# Designing a minibinder against Ehrlichia canis NrdR

The target was the transcriptional repressor NrdR from Ehrlichia canis.

Target sequence: MKCPFCNNINTQVKDSRAIEDDILIRRRRICLVCNSRFTTIEKLLLRSFMVIKKNGETEPFNKQKLLSSILIATKKRPVSHEGINVMVNNIFYELEGKKENAVPTDVIGKMVMDNLFKLDKVAYVRFASVYMNFKNINDFSNIIAKIINEQIL

Starting binder sequence: DEEEEDEDDEEEKRQLRRALRRILKEFSKSENPEVRRIARVVERNIDSMSAEQLFALLQVLAQLLRSLQ

Predicted starting complex, target first:
């Protein structure tokens, strides 16, 4: 790993710890040239995948774009930033683990909505209205039924 | 303080139900039978919902109302 301060490749891992339920590895490193210390996060990369938009066009999955849309939906809601980051990471890892090279945006949107419904029903509605762009009465009917049926648990 | 919070929560629910019922009245007049069905389903459940459920429904129904105009 190249040192971020002096660009020398002679760096050494001093400590490694699993974090976020063994999903990530945090490594503390030292540069053997300038003695600077820095931390790296290691994660499993299975493969990249594309997102299939409604118009049929494809684009690479952008984790940061997904995070931004969730943060907008949860603005002023009692949902922690940490909880949102965990949700986004779990969705990302689930999608990376699929053997498909391309995933429709509808699938991604549904995964986000299912998670948001558990966290905050208002944020769920805000996300659904932006991400799915309600087109027909069945979309509305399904969401209404889901909000009502929460009482069964 | 606890009594005051409980009264505020019940008042919030009453305000949310009132707003919902105004929309449901318009839905019950709709020529679309699915819109009328939605009104009946929400009305049957409106008194047993939490403030969070009522607020979420209000946002969905307001959006549906706008899409029908």
């Amino acid at each position: 790993m190249k040192c971020p301060f002096c660009n020398n490749i002679n760096t050494q891992v001093k400590d490694s710890r699993a974090i976020e339920d063994d999903i990530l590895i945090r490594r503390r490193r030292i540069c053997l040239v300038c003695n600077s210390r820095f931390t790296t996060i290691e994660k499993l990369l299975l493969r990249s995948f594309m997102v299939i938009k409604k118009n049929g066009e494809t684009e690479p999955f952008n984790k940061q774009k997904l995070l931004s849309s969730i943060l907008i939906a949860t603005k002023k809601r009692p949902v922690s930033h940490e909880g949102i980051n965990v949700m986004v990471n779990n969705i990302f890892y689930e999608l990376e683990g699929k053997k498909e090279n391309a995933v429709p945006t509808d699938v991604i949107g549904k995964m986000v909505m299912d998670n948001l419904f558990k966290l905050d029903k208002v944020a769920y509605v805000r996300f659904a209205s932006v991400y799915m762009n309600f087109k027909n009465i069945n979309d509305f009917s399904n969401i209404i039924a889901k909000i009502i049926n929460e009482q069964i648990l | 303080d606890e009594e005051e919070e409980d009264e505020d929560d019940e008042e919030e629910k009453r305000q949310l139900r009132r707003a919902l019922r105004r929309i449901l009245k318009e839905f019950s007049k709709s020529e679309n039978p699915e819109v009328r069905r939605i009104a009946r389903v929400v009305e049957r459940n409106i008194d047993s919902m939490s403030a969070e459920q009522l607020f979420a429904l209000l946002q969905v129904l307001a959006q549906l109302l706008r899409s029908l105009q």

Every structure and outcome here was computed, and none rests on a binding measurement.

## Variant 1

Changing binder glutamine 59 to tyrosine, in helix 3, left the score about level with the starting design, which remained the reference. Gln59 had only grazed target Val122 and Val125, whereas the aromatic ring lay against Val125 and Arg126. The extra packing brought no evident benefit.

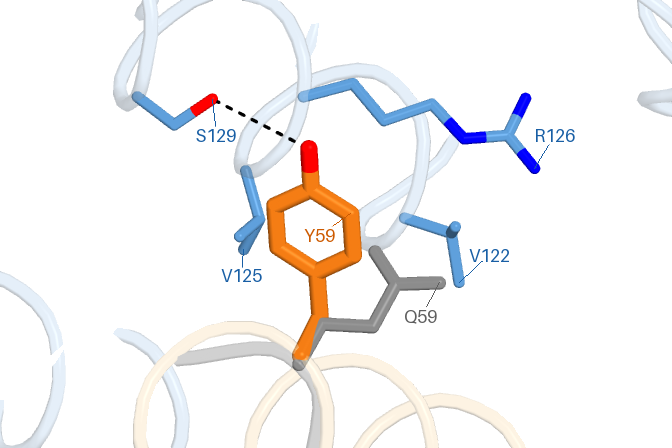
Glutamine 59 to tyrosine near target Val122, Val125 and Arg126, with the old side chain gray, the new one orange and target residues blue. Here and below, any dashes link polar atoms that lie close in one sampled model; a bond that most other predictions lack is treated as absent in the text.

## Variant 2

Four binder changes came together: valine 35 to threonine, valine 42 to alanine, glutamine 53 to isoleucine and leucine 64 to glutamate. The variant was far inferior by the score and had no reliable pose. Isoleucine could not reproduce the hydrogen bond from Gln53 to the backbone of target Ile147, and glutamate put a charge where Leu64 had met target Phe140. Either could have been costly, as could altering the two lightly contacting valines.

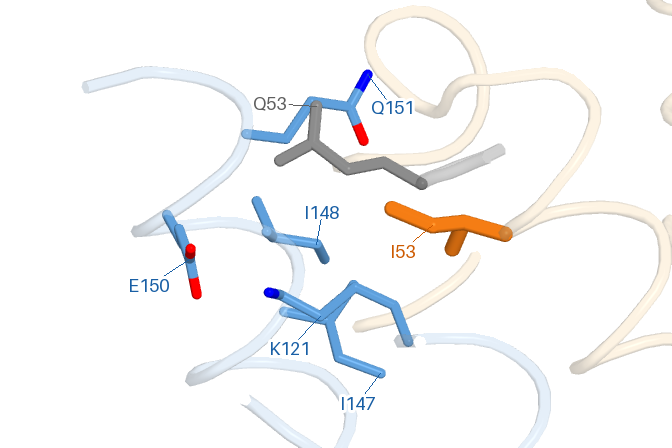
Glutamine 53 to isoleucine near target Lys121, Ile147 and Ile148.

## Variant 3

The binder changes were glutamate 34 to tyrosine, valine 41 to tyrosine, asparagine 45 to aspartate and glutamine 53 to methionine. By the score, the result was inferior, and its placement was uncertain. Residues 34, 41 and 45 of helix 2 had faced target Ile137 or Ile148. Methionine again removed the hydrogen-bonding amide at 53, but no single cause could be isolated.

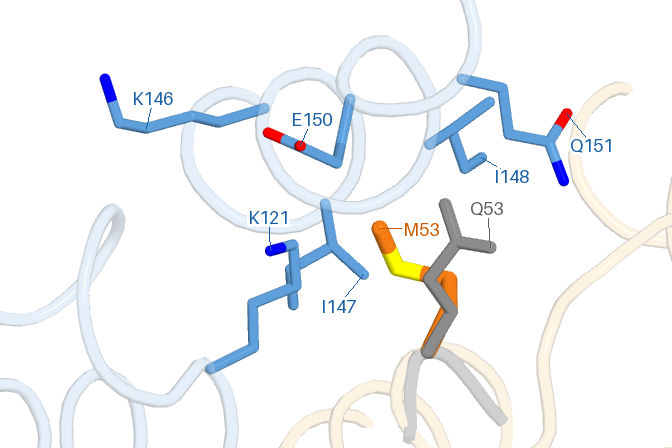
Glutamine 53 to methionine, laid onto the reference pose near target Lys121, Ile147 and Ile148.

## Variant 4

Binder leucine 61 to tryptophan proved far inferior by the score. Leu61 had rested on target Ile144, and the variant yielded no dependable complex. The large, rigid indole may not have fitted a space suited to leucine.

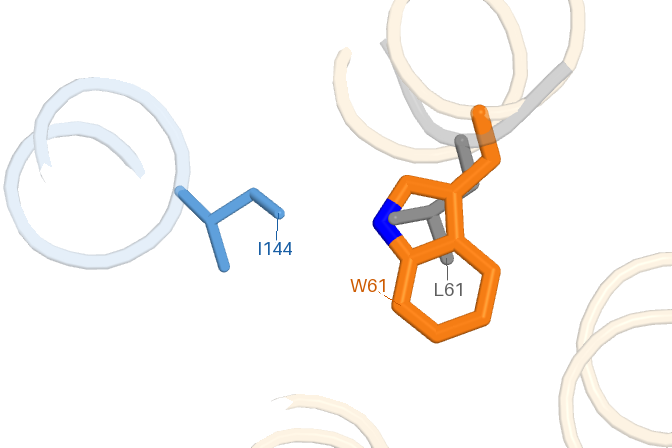
Leucine 61 to tryptophan, laid onto the reference pose beside target Ile144.

## Variant 5

This binder combined leucine 16 to phenylalanine, methionine 49 to leucine, glutamate 52 to aspartate and alanine 56 to leucine. It scored about the same as the reference and was not kept. Residue 16 stayed clear of the target, and loop residue 49 still only brushed target Ile148. The shorter Asp52 lost both the hydrogen bond to the backbone of target Lys121 and the unfavorable proximity to Asp120. Leu56 exchanged target Lys121 for Val125 while retaining Val122 and Ile147. Gains and losses may have cancelled.

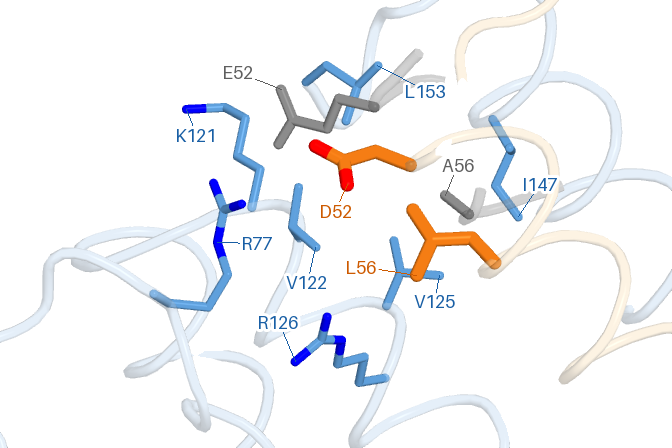
Alanine 56 to leucine and glutamate 52 to aspartate near target Lys121, Val122, Val125 and Ile147.

## Variant 6

Binder glutamate 34 to tryptophan was paired with glutamine 59 to glutamate. The pair was far superior by the score and became the reference. Glu59 formed a salt bridge with target Arg126, supplying a complementary charge that neither glutamine nor tyrosine had offered. Trp34 lay against target Leu153, whereas Glu34 had touched Ile137.

More of helix 2 also engaged the target's C-terminal tail: binder Ile38 and Val41 met Ile152, and binder Arg44 paired with Glu150. Although binder Val60 lost contact with target Val125, the additions plausibly outweighed this. The credit could not be divided between the two changes.

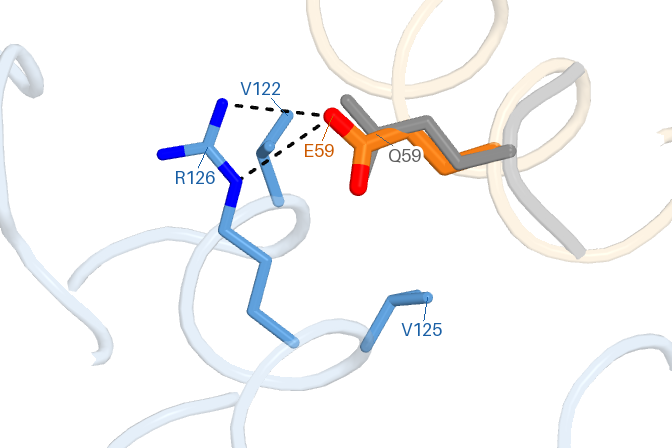
Glutamine 59 to glutamate near target Val122, Val125 and Arg126.

## Variant 7

With binder valine 41 changed to isoleucine, the design was far inferior by the score and could not be placed with confidence. Val41 had nestled against target Glu150 and Ile152. Isoleucine adds only one carbon, which suggested that the tail left little spare room here.

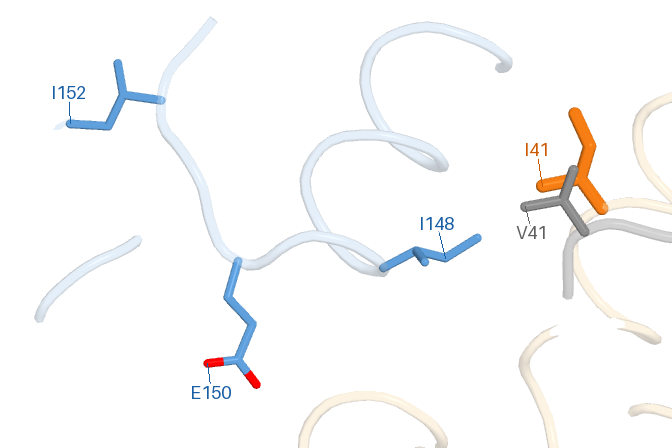
Valine 41 to isoleucine near target Ile148, Glu150 and Ile152.

## Variant 8

Helix 3 of the binder received glutamate 52 to glutamine, phenylalanine 55 to tyrosine, glutamate 59 to threonine and leucine 64 to phenylalanine. The score marked this variant as far inferior, and no convincing pose emerged. Threonine could not maintain the salt bridge to target Arg126, and a bulkier ring replaced the leucine against target Ile137 and Phe140. The milder changes beside target Lys121 and Val122 may also have contributed.

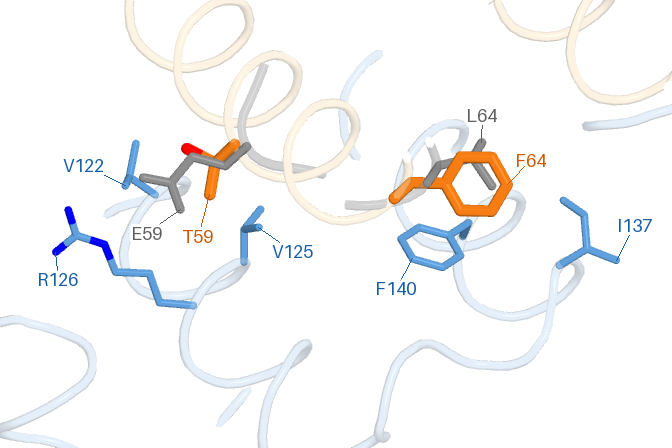
Leucine 64 to phenylalanine and glutamate 59 to threonine near target Arg126, Ile137 and Phe140.

## Variant 9

Binder arginine 37 to phenylalanine, glutamate 52 to proline, leucine 61 to isoleucine and leucine 64 to valine together gave a design far inferior by the score. Its position on the target was unresolved. Phenylalanine could not replace the hydrogen bond from Arg37 to the backbone of target Ile152. Proline and the two beta-branched residues might also have disturbed helix 3 where it met target Lys121, Ile144 and Phe140.

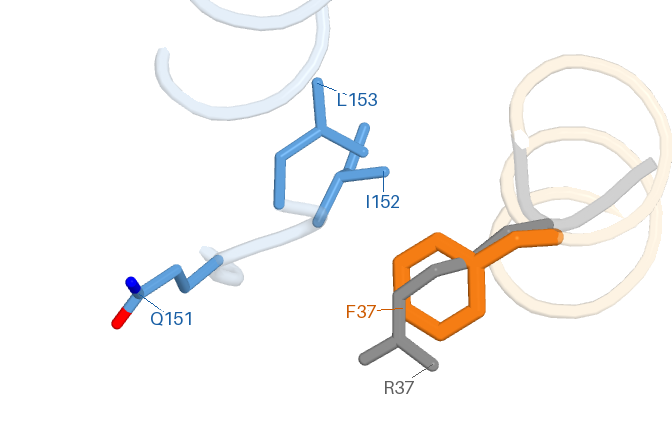
Arginine 37 to phenylalanine, laid onto the reference pose near target Gln151, Ile152 and Leu153.

## Variant 10

Binder serine 67 to phenylalanine, near the end of helix 3, was superior by the score and was carried forward. Serine had scarcely reached target Phe140, while the ring covered Lys135, Asn136 and Phe140. Target Ile137 lost its contacts with binder Ile38 and Leu64 but gained one with Leu68. Filling this underused edge with a broad nonpolar side chain probably explained the improvement.

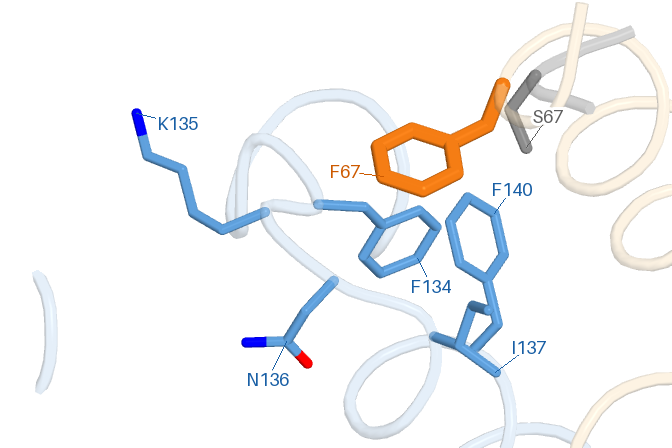
Serine 67 to phenylalanine near target Lys135, Asn136 and Phe140.

## Variant 11

Changing binder alanine 56 to glycine made the design far inferior by the score, with no trustworthy pose. The alanine methyl had sat among target Lys121, Val122 and Ile147. Glycine removed that packing and also favors helices less. Since leucine had been tolerated in variant 5, the position seemed to need a nonpolar side chain more than a small one.

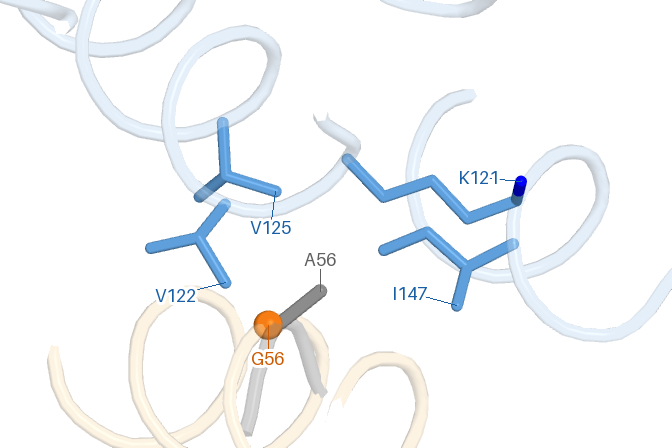
Alanine 56 to glycine, laid onto the reference pose near target Lys121, Val122 and Ile147.

## Variant 12

Binder leucine 57 to asparagine came out far inferior by the score and lacked a credible docked structure. Leu57 had lain against target Ile144, Ile147 and Ile148. An amide there would likely give up water without finding hydrogen-bonding partners among those side chains.

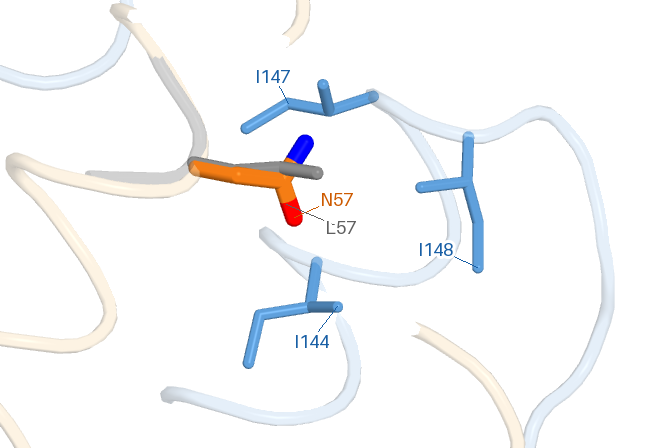
Leucine 57 to asparagine, laid onto the reference pose near target Ile144, Ile147 and Ile148.

## Variant 13

Binder glutamine 63 to arginine made little difference to the score, so the reference stood. Both side chains hydrogen-bonded to target Ser129, and arginine also packed against it. The added length and charge offered no apparent advantage.

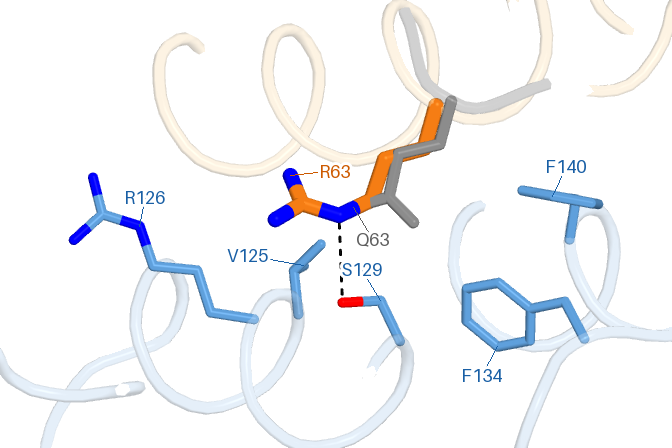
Glutamine 63 to arginine near target Val125, Arg126 and Ser129.

## Variant 14

Binder valine 41 to tyrosine, together with glutamate 52 to asparagine, was far inferior by the score. Tyr41 met target Ile144, Ala145 and Ile148 and hydrogen-bonded to Asn149, abandoning Glu150 and Ile152. Binder Trp34, Arg37 and Ile38 also lost contacts with the tail, consistent with a larger residue at 41 displacing it. Asn52 still touched target Lys121 but lost the backbone hydrogen bond, so it may have shared the blame.

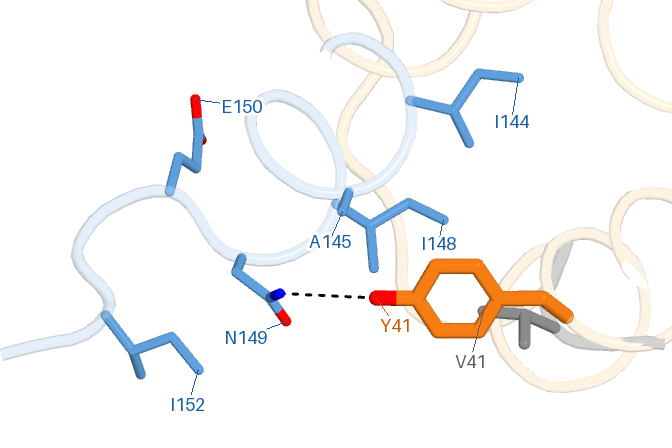
Valine 41 to tyrosine near target Ile144, Ile148, Asn149 and Ile152.

## Variant 15

The binder took aspartate 8 to arginine, tryptophan 34 to glutamine, phenylalanine 55 to alanine and glutamine 63 to methionine. Superior by the score, this variant became the reference. Gln34 left target Leu153 to rest on Ile137 and hydrogen-bond to Asn138. Met63 traded a hydrogen bond with target Ser129 for packing on Val125 and Ser129, and binder Val60 regained Val125. Ala55 gave up most of the contact with target Val122, while residue 8 remained outside the interface. No change could be credited alone, but the aromatic rings at 34 and 55 were dispensable in this combination.

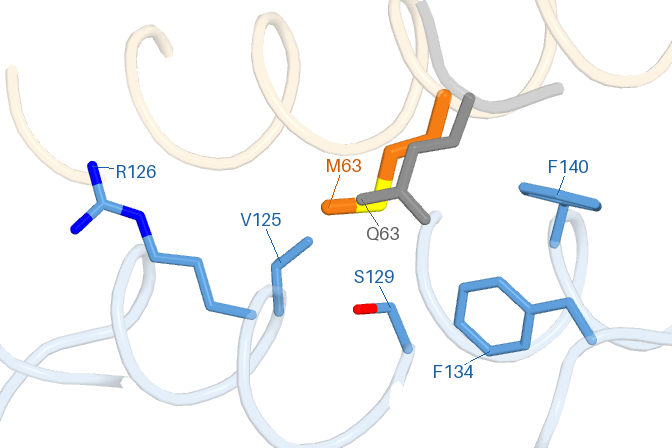
Glutamine 63 to methionine near target Val125, Ser129 and Phe140.

## Variant 16

Binder valine 35 to alanine was inferior by the score. Both residues only skimmed target Ile137, so the direct contact did not explain the result. Binder Arg37 and Ile38 lost packing on target Ile152, and Ile38 shifted from Ser141 to Ile137. Valine may have helped position helix 2.

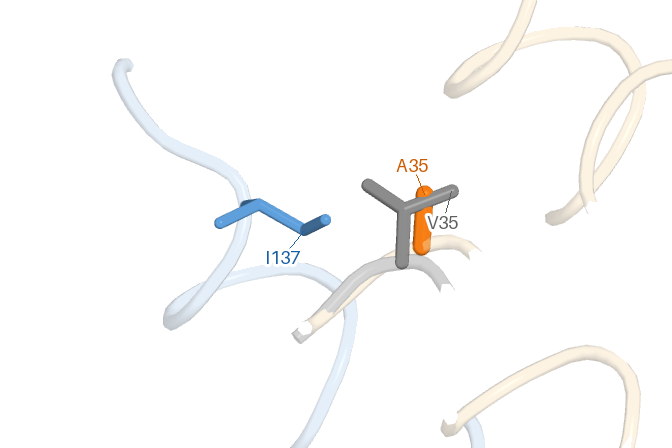
Valine 35 to alanine beside target Ile137.

## Variant 17

Binder alanine 56 to glycine, now tested in the updated reference, was far inferior by the score. Once more, removing the methyl between target Lys121, Val122 and Ile147 left no reliable pose. The changes adopted in variant 15 had not relieved the apparent need for a side chain here.

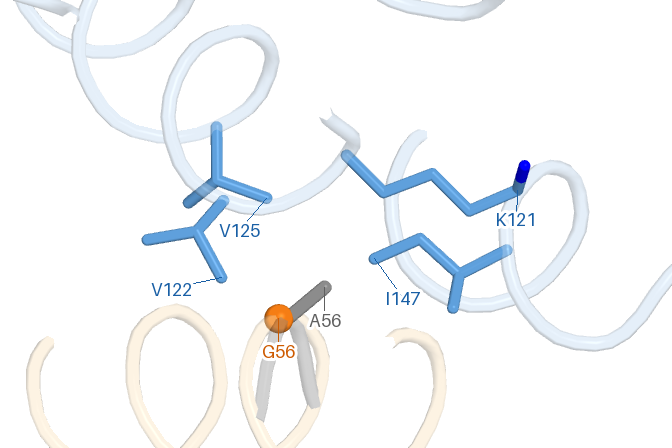
Alanine 56 to glycine, laid onto the reference pose near target Lys121, Val122 and Ile147.

## Variant 18

The binder changes were glutamine 34 to leucine, isoleucine 38 to lysine, glutamate 59 to alanine and phenylalanine 67 to methionine. Together they were inferior by the score. Leu34 lost the hydrogen bond to target Asn138, Ala59 lost the salt bridge to Arg126, and Met67 no longer reached Lys135. Lys38 hydrogen-bonded to target Ser141 but gave up nonpolar contacts with Ile144 and Ile152, and binder Arg37 released the tail. Any of these losses could have mattered.

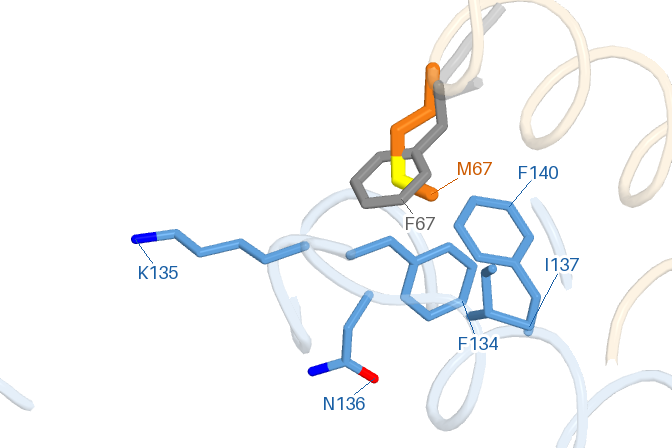
Phenylalanine 67 to methionine near target Lys135, Asn136 and Phe140.

## Variant 19

Binder leucine 57 to isoleucine left the score essentially unchanged and was not adopted. Isoleucine retained the contacts with target Ile144, Ile147 and Ile148, with small rearrangements nearby. Taken with the asparagine result, this suggested that nonpolar character mattered more than exact branching.

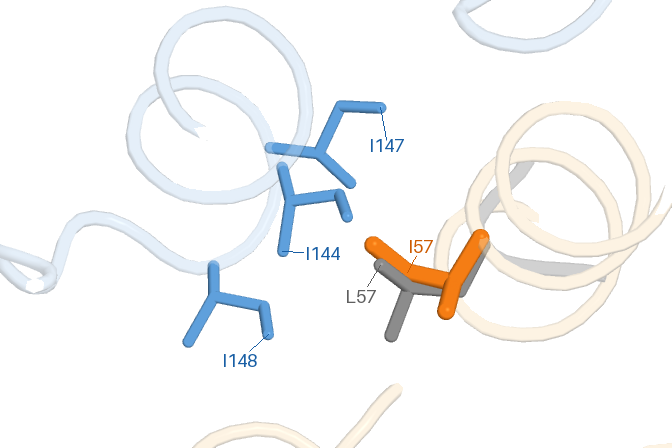
Leucine 57 to isoleucine near target Ile144, Ile147 and Ile148.

## The final design

Variant 15 was the best overall, far superior to the start by the score and with a confidently predicted interface. It retained binder Glu59 from variant 6 and Phe67 from variant 10, and added Arg8, Gln34, Ala55 and Met63.

Final binder sequence: DEEEEDERDEEEKRQLRRALRRILKEFSKSENPQVRRIARVVERNIDSMSAEQLAALLEVLAMLLRFLQ

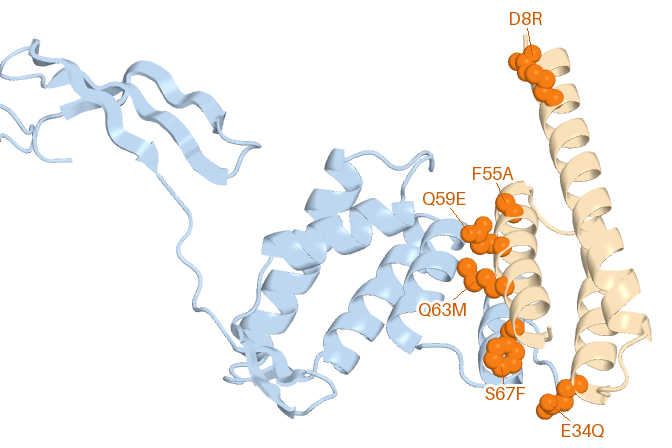
The final complex, with the target pale blue, the binder pale orange and side chains that differ from the start as orange spheres.

## What the target wants from a binder

The predictions favored a nonpolar face on binder helix 3, covering target Val122, Val125, Phe140, Ile144, Ile147 and Ile148. Binder position 56 needed a side chain, with alanine sufficient, and 57 accepted leucine or isoleucine. Val60, Leu61, Met63 and Leu64 completed the face. An aromatic ring at 67, against target Lys135, Asn136 and Phe140, gave the only improvement traced to a single change.

Around this core, the favored design placed Glu59 opposite target Arg126, Gln53 at the backbone of Ile147 and Gln34 beside Asn138. Binder Arg37, Ile38, Val41 and Arg44 held the target's tail between Glu150 and Leu153. The individual worth of these polar contacts remained untested.

The predictions argued against glycine at binder position 56, a polar residue such as asparagine at 57, tryptophan at 61, enlarging Val41 and trimming Val35. New contacts alone did not ensure a predicted gain, particularly when they came at the expense of the hold on the target's tail.